# Side-chain changes in a minibinder against a Campylobacterota nucleotidyltransferase

Target nucleotidyltransferase, possibly a single domain: MALEKKISDFQNALERLNEAFVKTKEHQNEEEYSFFRDSTIQRFEFTLEIAWKSIKTFLLEQDGIECRSPKACMRDFFSTGYIDEVGIGELLAMIDDRNLATHTYHEALADEIFEHISVYLVILQNIYNTIHTIATSDK

Starting 92-residue minibinder: SSEKLALLEKYIERLIDMIERGADTDDIADFFWEFEDEIYDVFKDNIELVKEFMQLFREMYEGLIEGDEDEIRRVKRKAERLLRKIRRRARQ

Here is the predicted structure of the unmutated complex.
Amino acid sequence: MALEKKISDFQNALERLNEAFVKTKEHQNEEEYSFFRDSTIQRFEFTLEIAWKSIKTFLLEQDGIECRSPKACMRDFFSTGYIDEVGIGELLAMIDDRNLATHTYHEALADEIFEHISVYLVILQNIYNTIHTIATSDK
Amino acid sequence: SSEKLALLEKYIERLIDMIERGADTDDIADFFWEFEDEIYDVFKDNIELVKEFMQLFREMYEGLIEGDEDEIRRVKRKAERLLRKIRRRARQ
């Protein structure tokens, strides 16, 4: 029940993040570009929030492991074998970008984070697919 | 248009109410996704007001994560000022 809602919310967040990313690319030569970019970054921040809480719920239900922070949950996801060494490195870099967006903001940083979002979407989609596949295989 | 300002006014009022009722990070995240469904429809004539509101979401979420009650109180005051700006513009 709790994991099923997390999985649904995670899927919806991924769809909404992708939509914002595409829309921002379509407007990149317009006065409103920075608005679209900043909206996409904010959707990324909240998508990552859903992702690590989904991992938290999944690890507790699946393996009896309780993690209590974004980075701890990503490391436990790796150490239990759900992602490989490259994947965990990418997840930790993604959390660093989210933290930079929250605490330090300027246009060059925002542009840099935005350019990474296409890669982050692939990574987050892979996490979703792993959790979803395992969660639904017990049914 | 005045319909879009009324919608933004409603969302700012909801944020203020959530602060007063002690909303948590899950509540703010749920509200964010509801607001984001309509953000592109609202923003065209009100970009600067919408940007101010988007920043309040970021500040509110940061304040809740860090347990910073002073930051949350500042967010409420900023939201109240933004609400007054919206109401003044709606009368024009």

The site is largely helical and meets the binder's second helix. Target Phe35, Phe36 and Phe46 offer aromatic surface, Ser39 and Gln42 offer hydrogen bonds, and Arg16, Arg43 and Glu45 supply charge. All structures and outcomes here are computed predictions, and nothing is measured in a laboratory.

## The central arginines and their surroundings

In trial 1, E36A with D37E comes out far behind the starting design in the prediction. Binder Glu36 originally hydrogen-bonds to target Ser39 and pairs with Arg43, while binder Asp37 pairs with target Arg16. Alanine removes one carboxylate and glutamate extends the other, but the variant cannot be placed reliably and either mutation could be responsible.

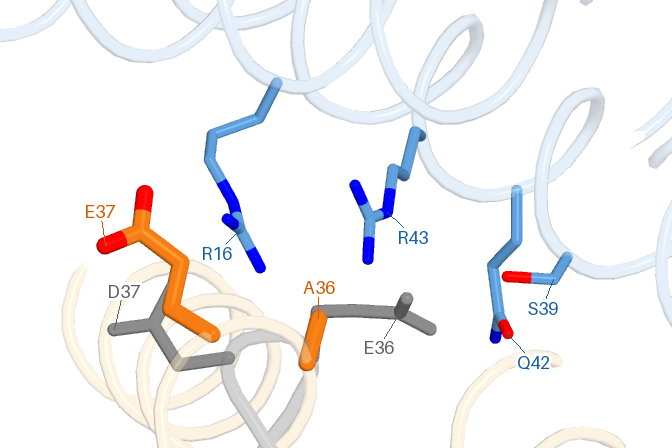
E36A and D37E are overlaid on the earlier pose near target Arg16, Ser39 and Arg43, with old side chains gray, new ones orange and target residues blue. Dashes in these pictures mark polar contacts in a single prediction; a bond that most other predictions lack is treated as absent in the text.

Trial 2, F43K with F57Y, is computed to be strongly unfavorable. Binder Phe43 rests against target Glu32, Phe35 and Phe36, whereas binder Phe57 only grazes target Gln42. A charge beside the aromatic pair may be costly, although no dependable pose emerges and the tyrosine could contribute.

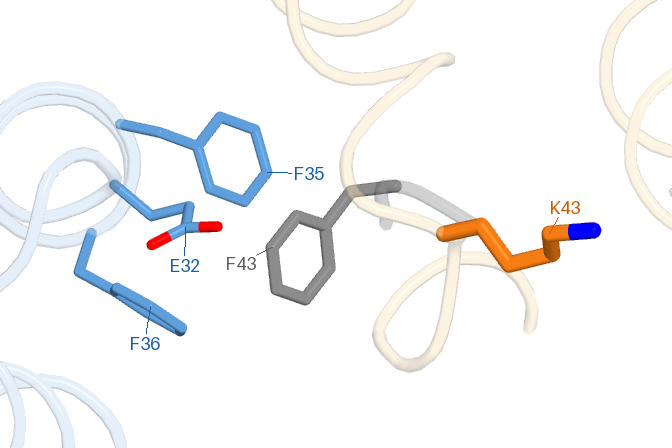
F43K is overlaid on the earlier pose beside target Glu32, Phe35 and Phe36.

R58H, in trial 3, is computed to be unfavorable. Binder Arg58 forms a salt bridge with target Glu45 and touches Thr102. The shorter, mostly neutral histidine probably cannot replace that pairing, though its placement is uncertain.

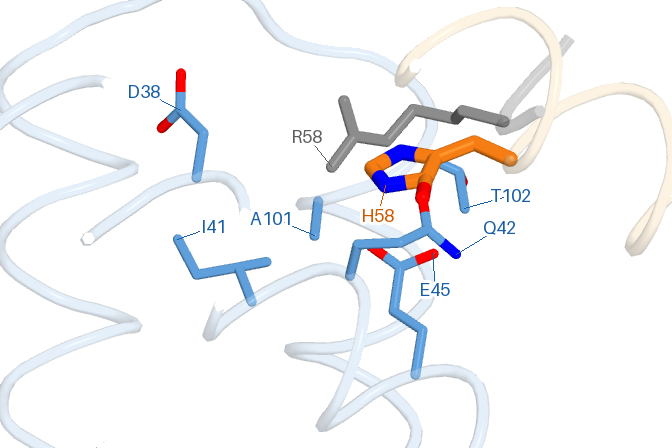
R58H is shown near target Glu45, Ala101 and Thr102.

Trial 4 combines A29S and M54I and comes out far behind in the prediction. Binder Ala29 touches target Phe46, and binder Met54 lies against target Phe35 and Ser39. Serine adds polarity and isoleucine branches near the backbone, so either might disturb helical packing, but there is no reliable pose to inspect.

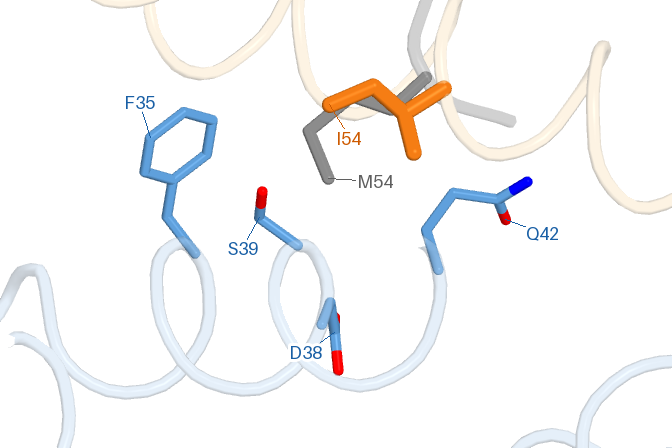
M54I is shown near target Phe35, Ser39 and Gln42.

## The surface around target Arg43 and Phe46

In trial 5, W33Y comes out ahead in the prediction and replaces the starting design as the running best. Tyrosine keeps the contacts with target Arg16, Arg43 and Phe46 but gives up Ala13 and Ile50. The pose shifts: binder Phe57 settles against target Gln42 and Phe46, and links to target Lys53 disappear. The smaller ring may let the helix seat better.

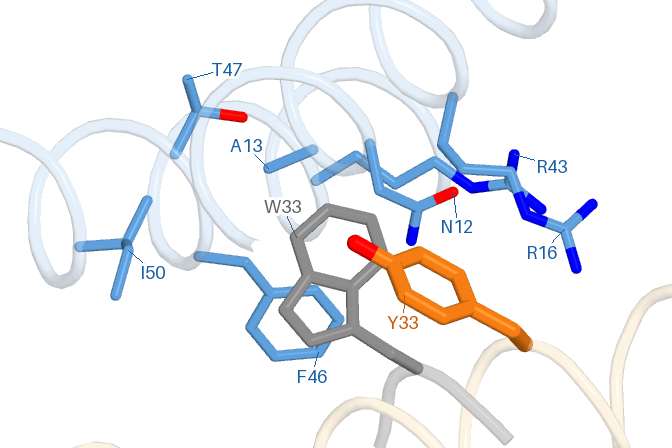
W33Y appears among target Ala13, Arg16, Arg43 and Phe46.

Y33N with E36M, trial 6, is computed to be highly unfavorable. Binder Asn33 only brushes target Arg43, losing the ring's packing. Binder Met36 touches that arginine but lacks glutamate's salt bridge and its hydrogen bond to target Ser39. Both losses plausibly matter.

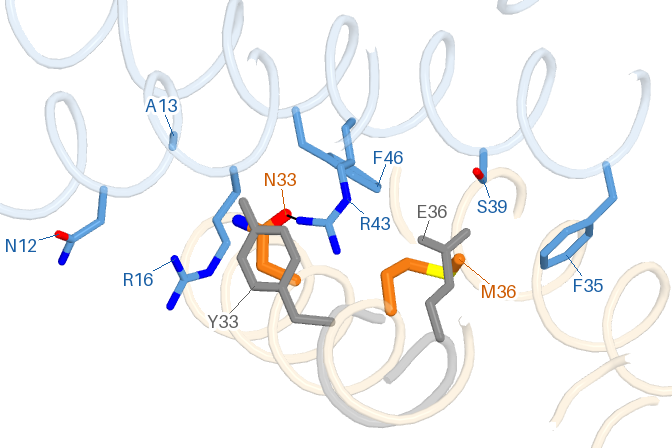
Y33N and E36M appear with target Arg16, Ser39, Arg43 and Phe46.

Trial 7 introduces E36K alone, which comes out far behind in the prediction. The variant has no trustworthy pose. Lysine replaces the acidic partner of target Arg43 with a positive charge, making repulsion a likely cause.

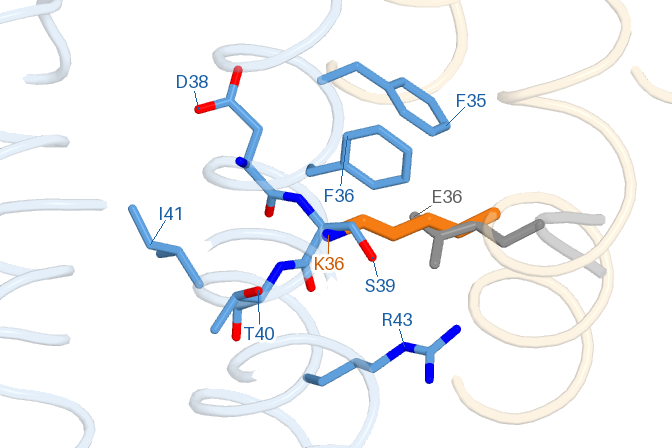
E36K is overlaid on the earlier pose near target Ser39 and Arg43.

The pair F32H and F43L is computed to be favorable in trial 8, and both are carried forward. Binder His32 lies against target Gln42 and Phe46 as phenylalanine did, and neither side chain at binder position 43 holds a steady contact in this comparison. Elsewhere, binder Glu36 gains packing with target Phe35, and binder Ile47 with target Glu32. These contacts do not reveal which mutation helps.

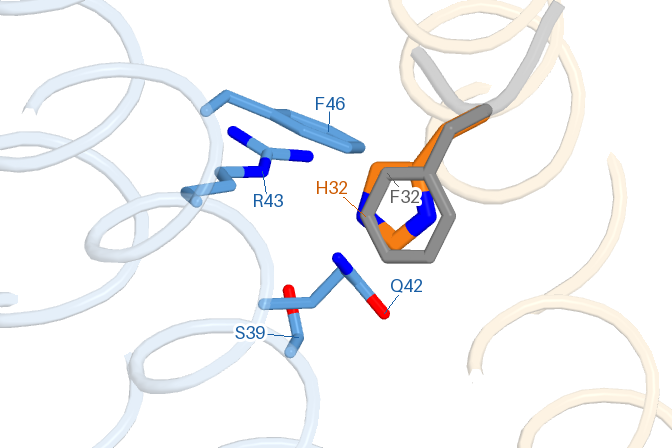
F32H is drawn beside target Gln42, Arg43 and Phe46.

In trial 9, Y33F with E62Q comes out far behind in the prediction. Binder Phe33 retains the tyrosine's packing partners, and binder Gln62 still touches target Thr102 while removing a negative charge near Glu45. The contacts do not explain so large a drop. The tyrosine hydroxyl may matter, but its loss is not tested alone.

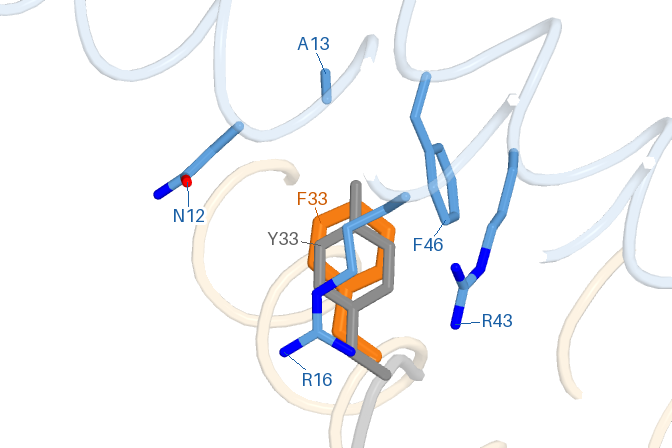
Y33F is drawn beside target Arg16, Arg43 and Phe46.

E36S leaves the prediction essentially unchanged in trial 10 and is not kept. Serine hydrogen-bonds to target Arg43, and binder Asp37 takes over the salt bridge to that arginine. This rearrangement may compensate for the missing glutamate.

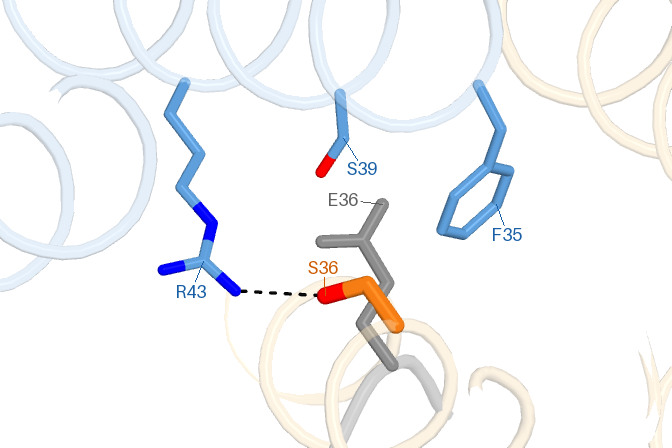
E36S is shown with target Phe35, Ser39 and Arg43.

## Target Phe35 and its neighbors

Trial 11, I47K, is computed to be strongly unfavorable. Binder Ile47 packs against target Glu32, so lysine might seem a natural partner, yet the variant cannot be placed with confidence. The position may depend on nonpolar packing more than on complementary charge.

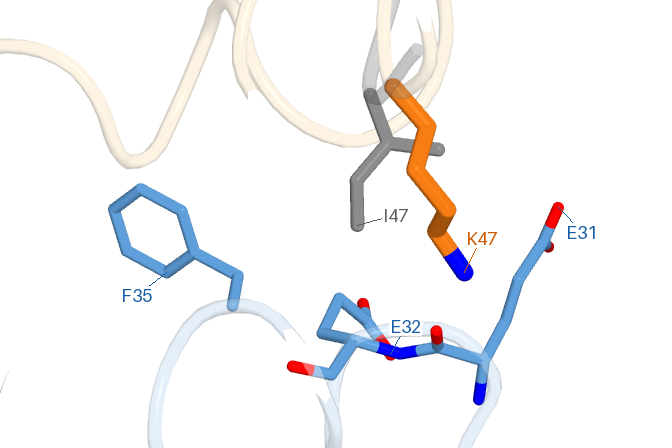
I47K is overlaid on the earlier pose near target Glu31, Glu32 and Phe35.

Together, Y33M and Y40P come out far behind in the prediction for trial 12. They remove the binder rings that meet target Arg16, Arg43 and Phe46 on one side and Phe35 and Phe36 on the other. Proline may also distort the helix, but no reliable pose results and the effects cannot be separated.

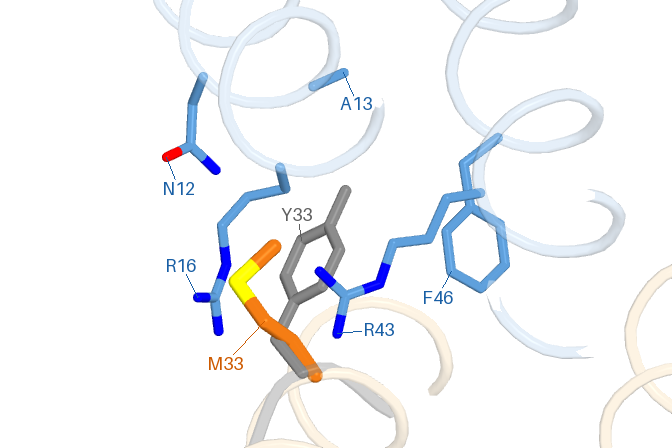
Y33M is overlaid on the earlier pose near target Arg16, Arg43 and Phe46.

In trial 13, M54W is computed to be unfavorable. Tryptophan keeps methionine's contact with target Phe35 but loses the one with Ser39. A bulky, rigid ring may fit here less well than a flexible chain.

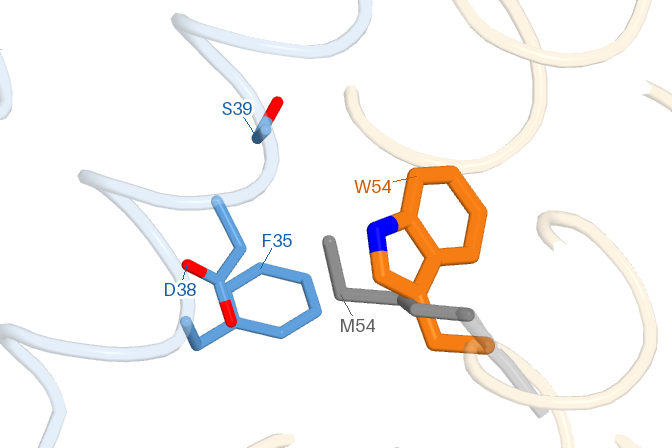
M54W appears beside target Phe35, Asp38 and Ser39.

K51R, trial 14, finishes about level in the prediction and is set aside. Arginine preserves the hydrogen bond to target Ser34 and adds a salt bridge to Glu107, but also approaches target Arg37. Attraction and repulsion may cancel.

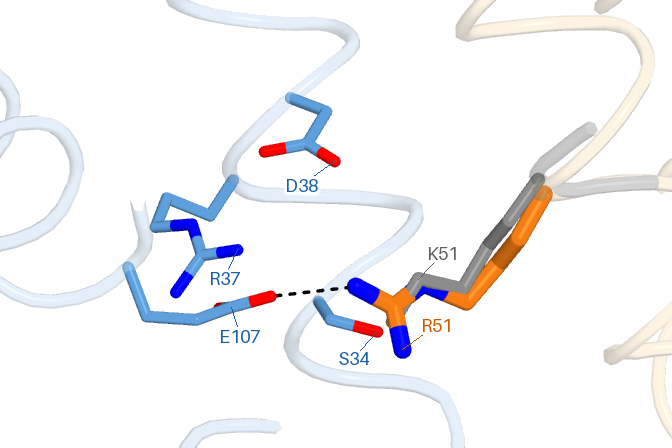
K51R appears with target Ser34, Arg37 and Glu107.

Trial 15, E36N, is computed to be roughly neutral, so binder Glu36 stays. Asparagine hydrogen-bonds to both target Ser39 and Arg43. As with serine, this suggests that a polar partner for the arginine can suffice without a negative charge.

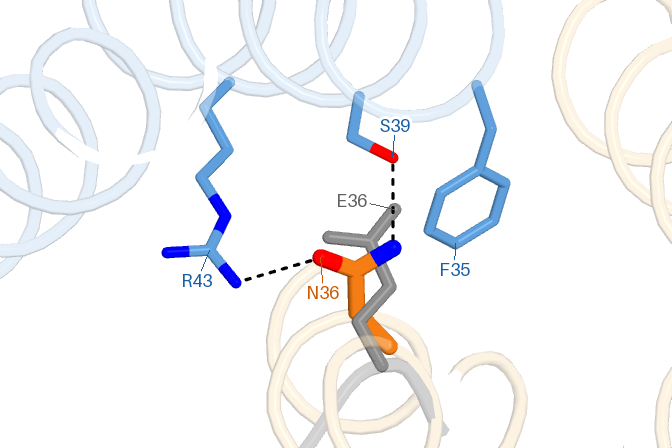
E36N is drawn with target Phe35, Ser39 and Arg43.

With M54Q, trial 16 comes out ahead in the prediction and becomes the running best. Glutamine gives up methionine's contact with target Ser39 but still lies against Phe35 and adds a hydrogen bond to its backbone. Binder Lys51 also gains a salt bridge to target Asp38, while nearing Arg37. A slender chain with a polar tip seems to suit this partly aromatic, partly polar surface.

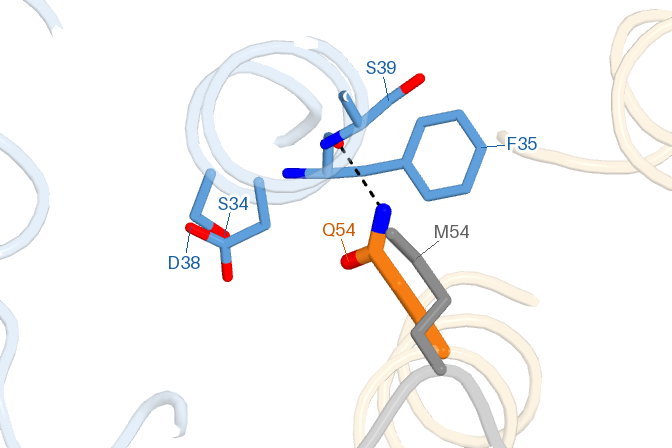
M54Q is drawn with target Ser34, Phe35, Asp38 and Ser39.

## The edge near target Glu45 and Thr102

In trial 17, E62Y makes little computed difference and is not retained. Tyrosine replaces an acid near target Glu45, hydrogen-bonds to that residue and packs against it and Thr102. The contacts look more complementary and do not explain the absence of a gain.

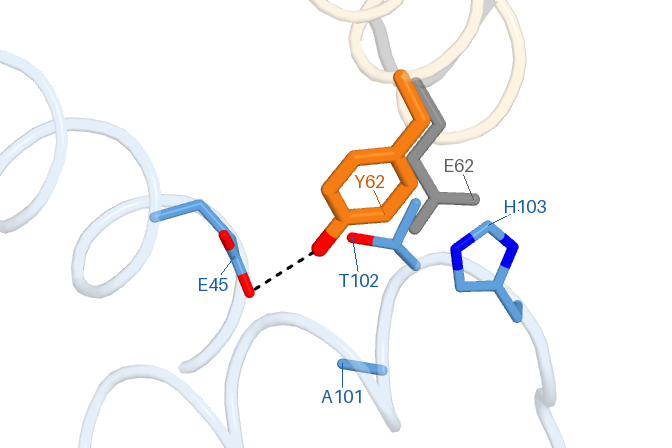
E62Y is shown near target Glu45, Thr102 and His103.

Y61W, in trial 18, roughly ties with the running best in the prediction and is left out. Binder Tyr61 touches target Phe46, while tryptophan also reaches target Gln42, Glu45 and Glu49 and hydrogen-bonds to Glu45. This edge apparently accommodates a larger ring without rewarding it.

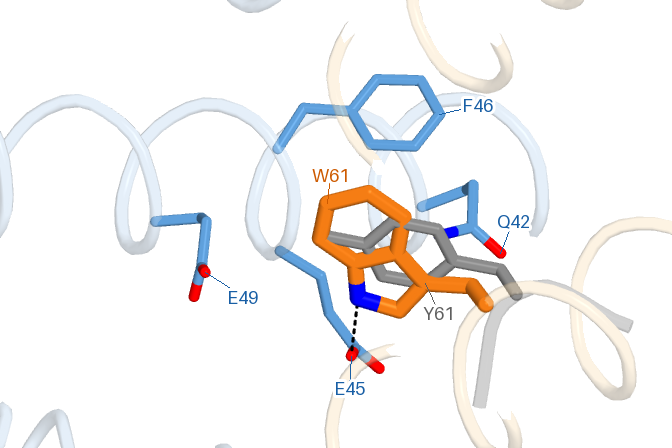
Y61W is shown near target Gln42, Glu45, Phe46 and Glu49.

Trial 19 pairs Y33K with E62Y and is computed to be unfavorable. Binder Tyr62 again meets target Glu45 and Thr102, and its neutral result alone points to Y33K as the likely cause. Lysine loses the packing against target Arg43 and Phe46 and brings positive charge beside target Arg16, whose salt bridge to binder Asp37 disappears.

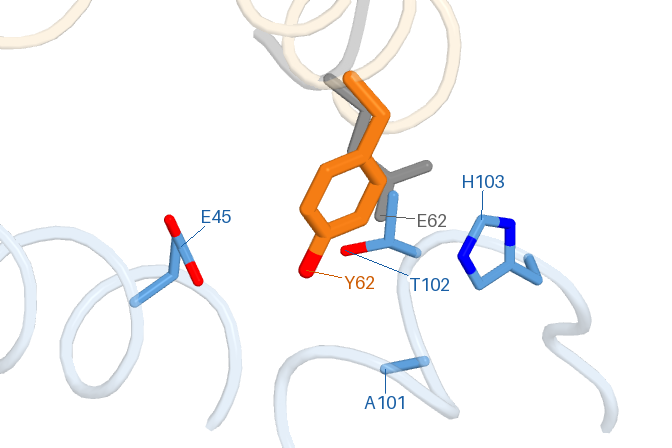
E62Y appears beside target Glu45, Ala101 and Thr102.

## The interface as a whole

The overall best design, from trial 16, carries F32H, W33Y, F43L and M54Q. It comes out far ahead of the start in the prediction, with a confidently modelled interface.

Final sequence: SSEKLALLEKYIERLIDMIERGADTDDIADFHYEFEDEIYDVLKDNIELVKEFQQLFREMYEGLIEGDEDEIRRVKRKAERLLRKIRRRARQ

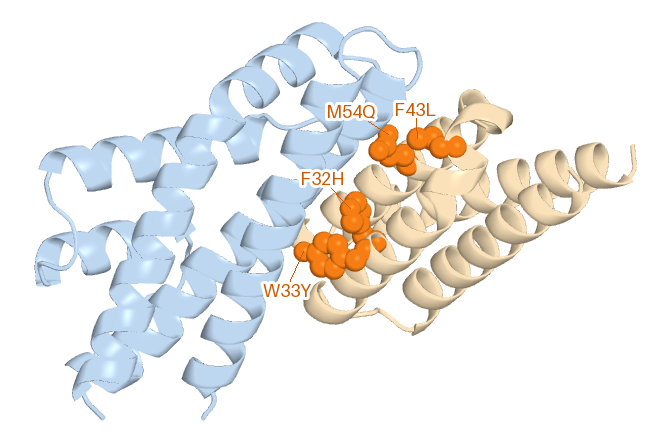
The final complex shows the target in pale blue, the binder in pale orange and side chains that differ from the start as orange spheres.

The predictions favor a helix that covers both aromatic patches and supplies polar partners between them. Tyrosine is the preferred residue tried at binder position 33, against target Arg16, Arg43 and Phe46. Binder position 36 accepts glutamate, serine or asparagine as a partner for target Arg43, and binder position 54 favors glutamine, which combines packing with a hydrogen bond to the target backbone. In the final model, binder Tyr40, Leu43 and Ile47 cover the region of target Glu32, Phe35 and Phe36, although binder His32 and Leu43 are supported only as a pair.

The predictions disfavor lysine at binder positions 36 and 47 and probably 33, tryptophan at 54, and histidine in place of Arg58. Extra contacts from larger side chains at binder positions 51, 61 and 62 bring no clear computed benefit.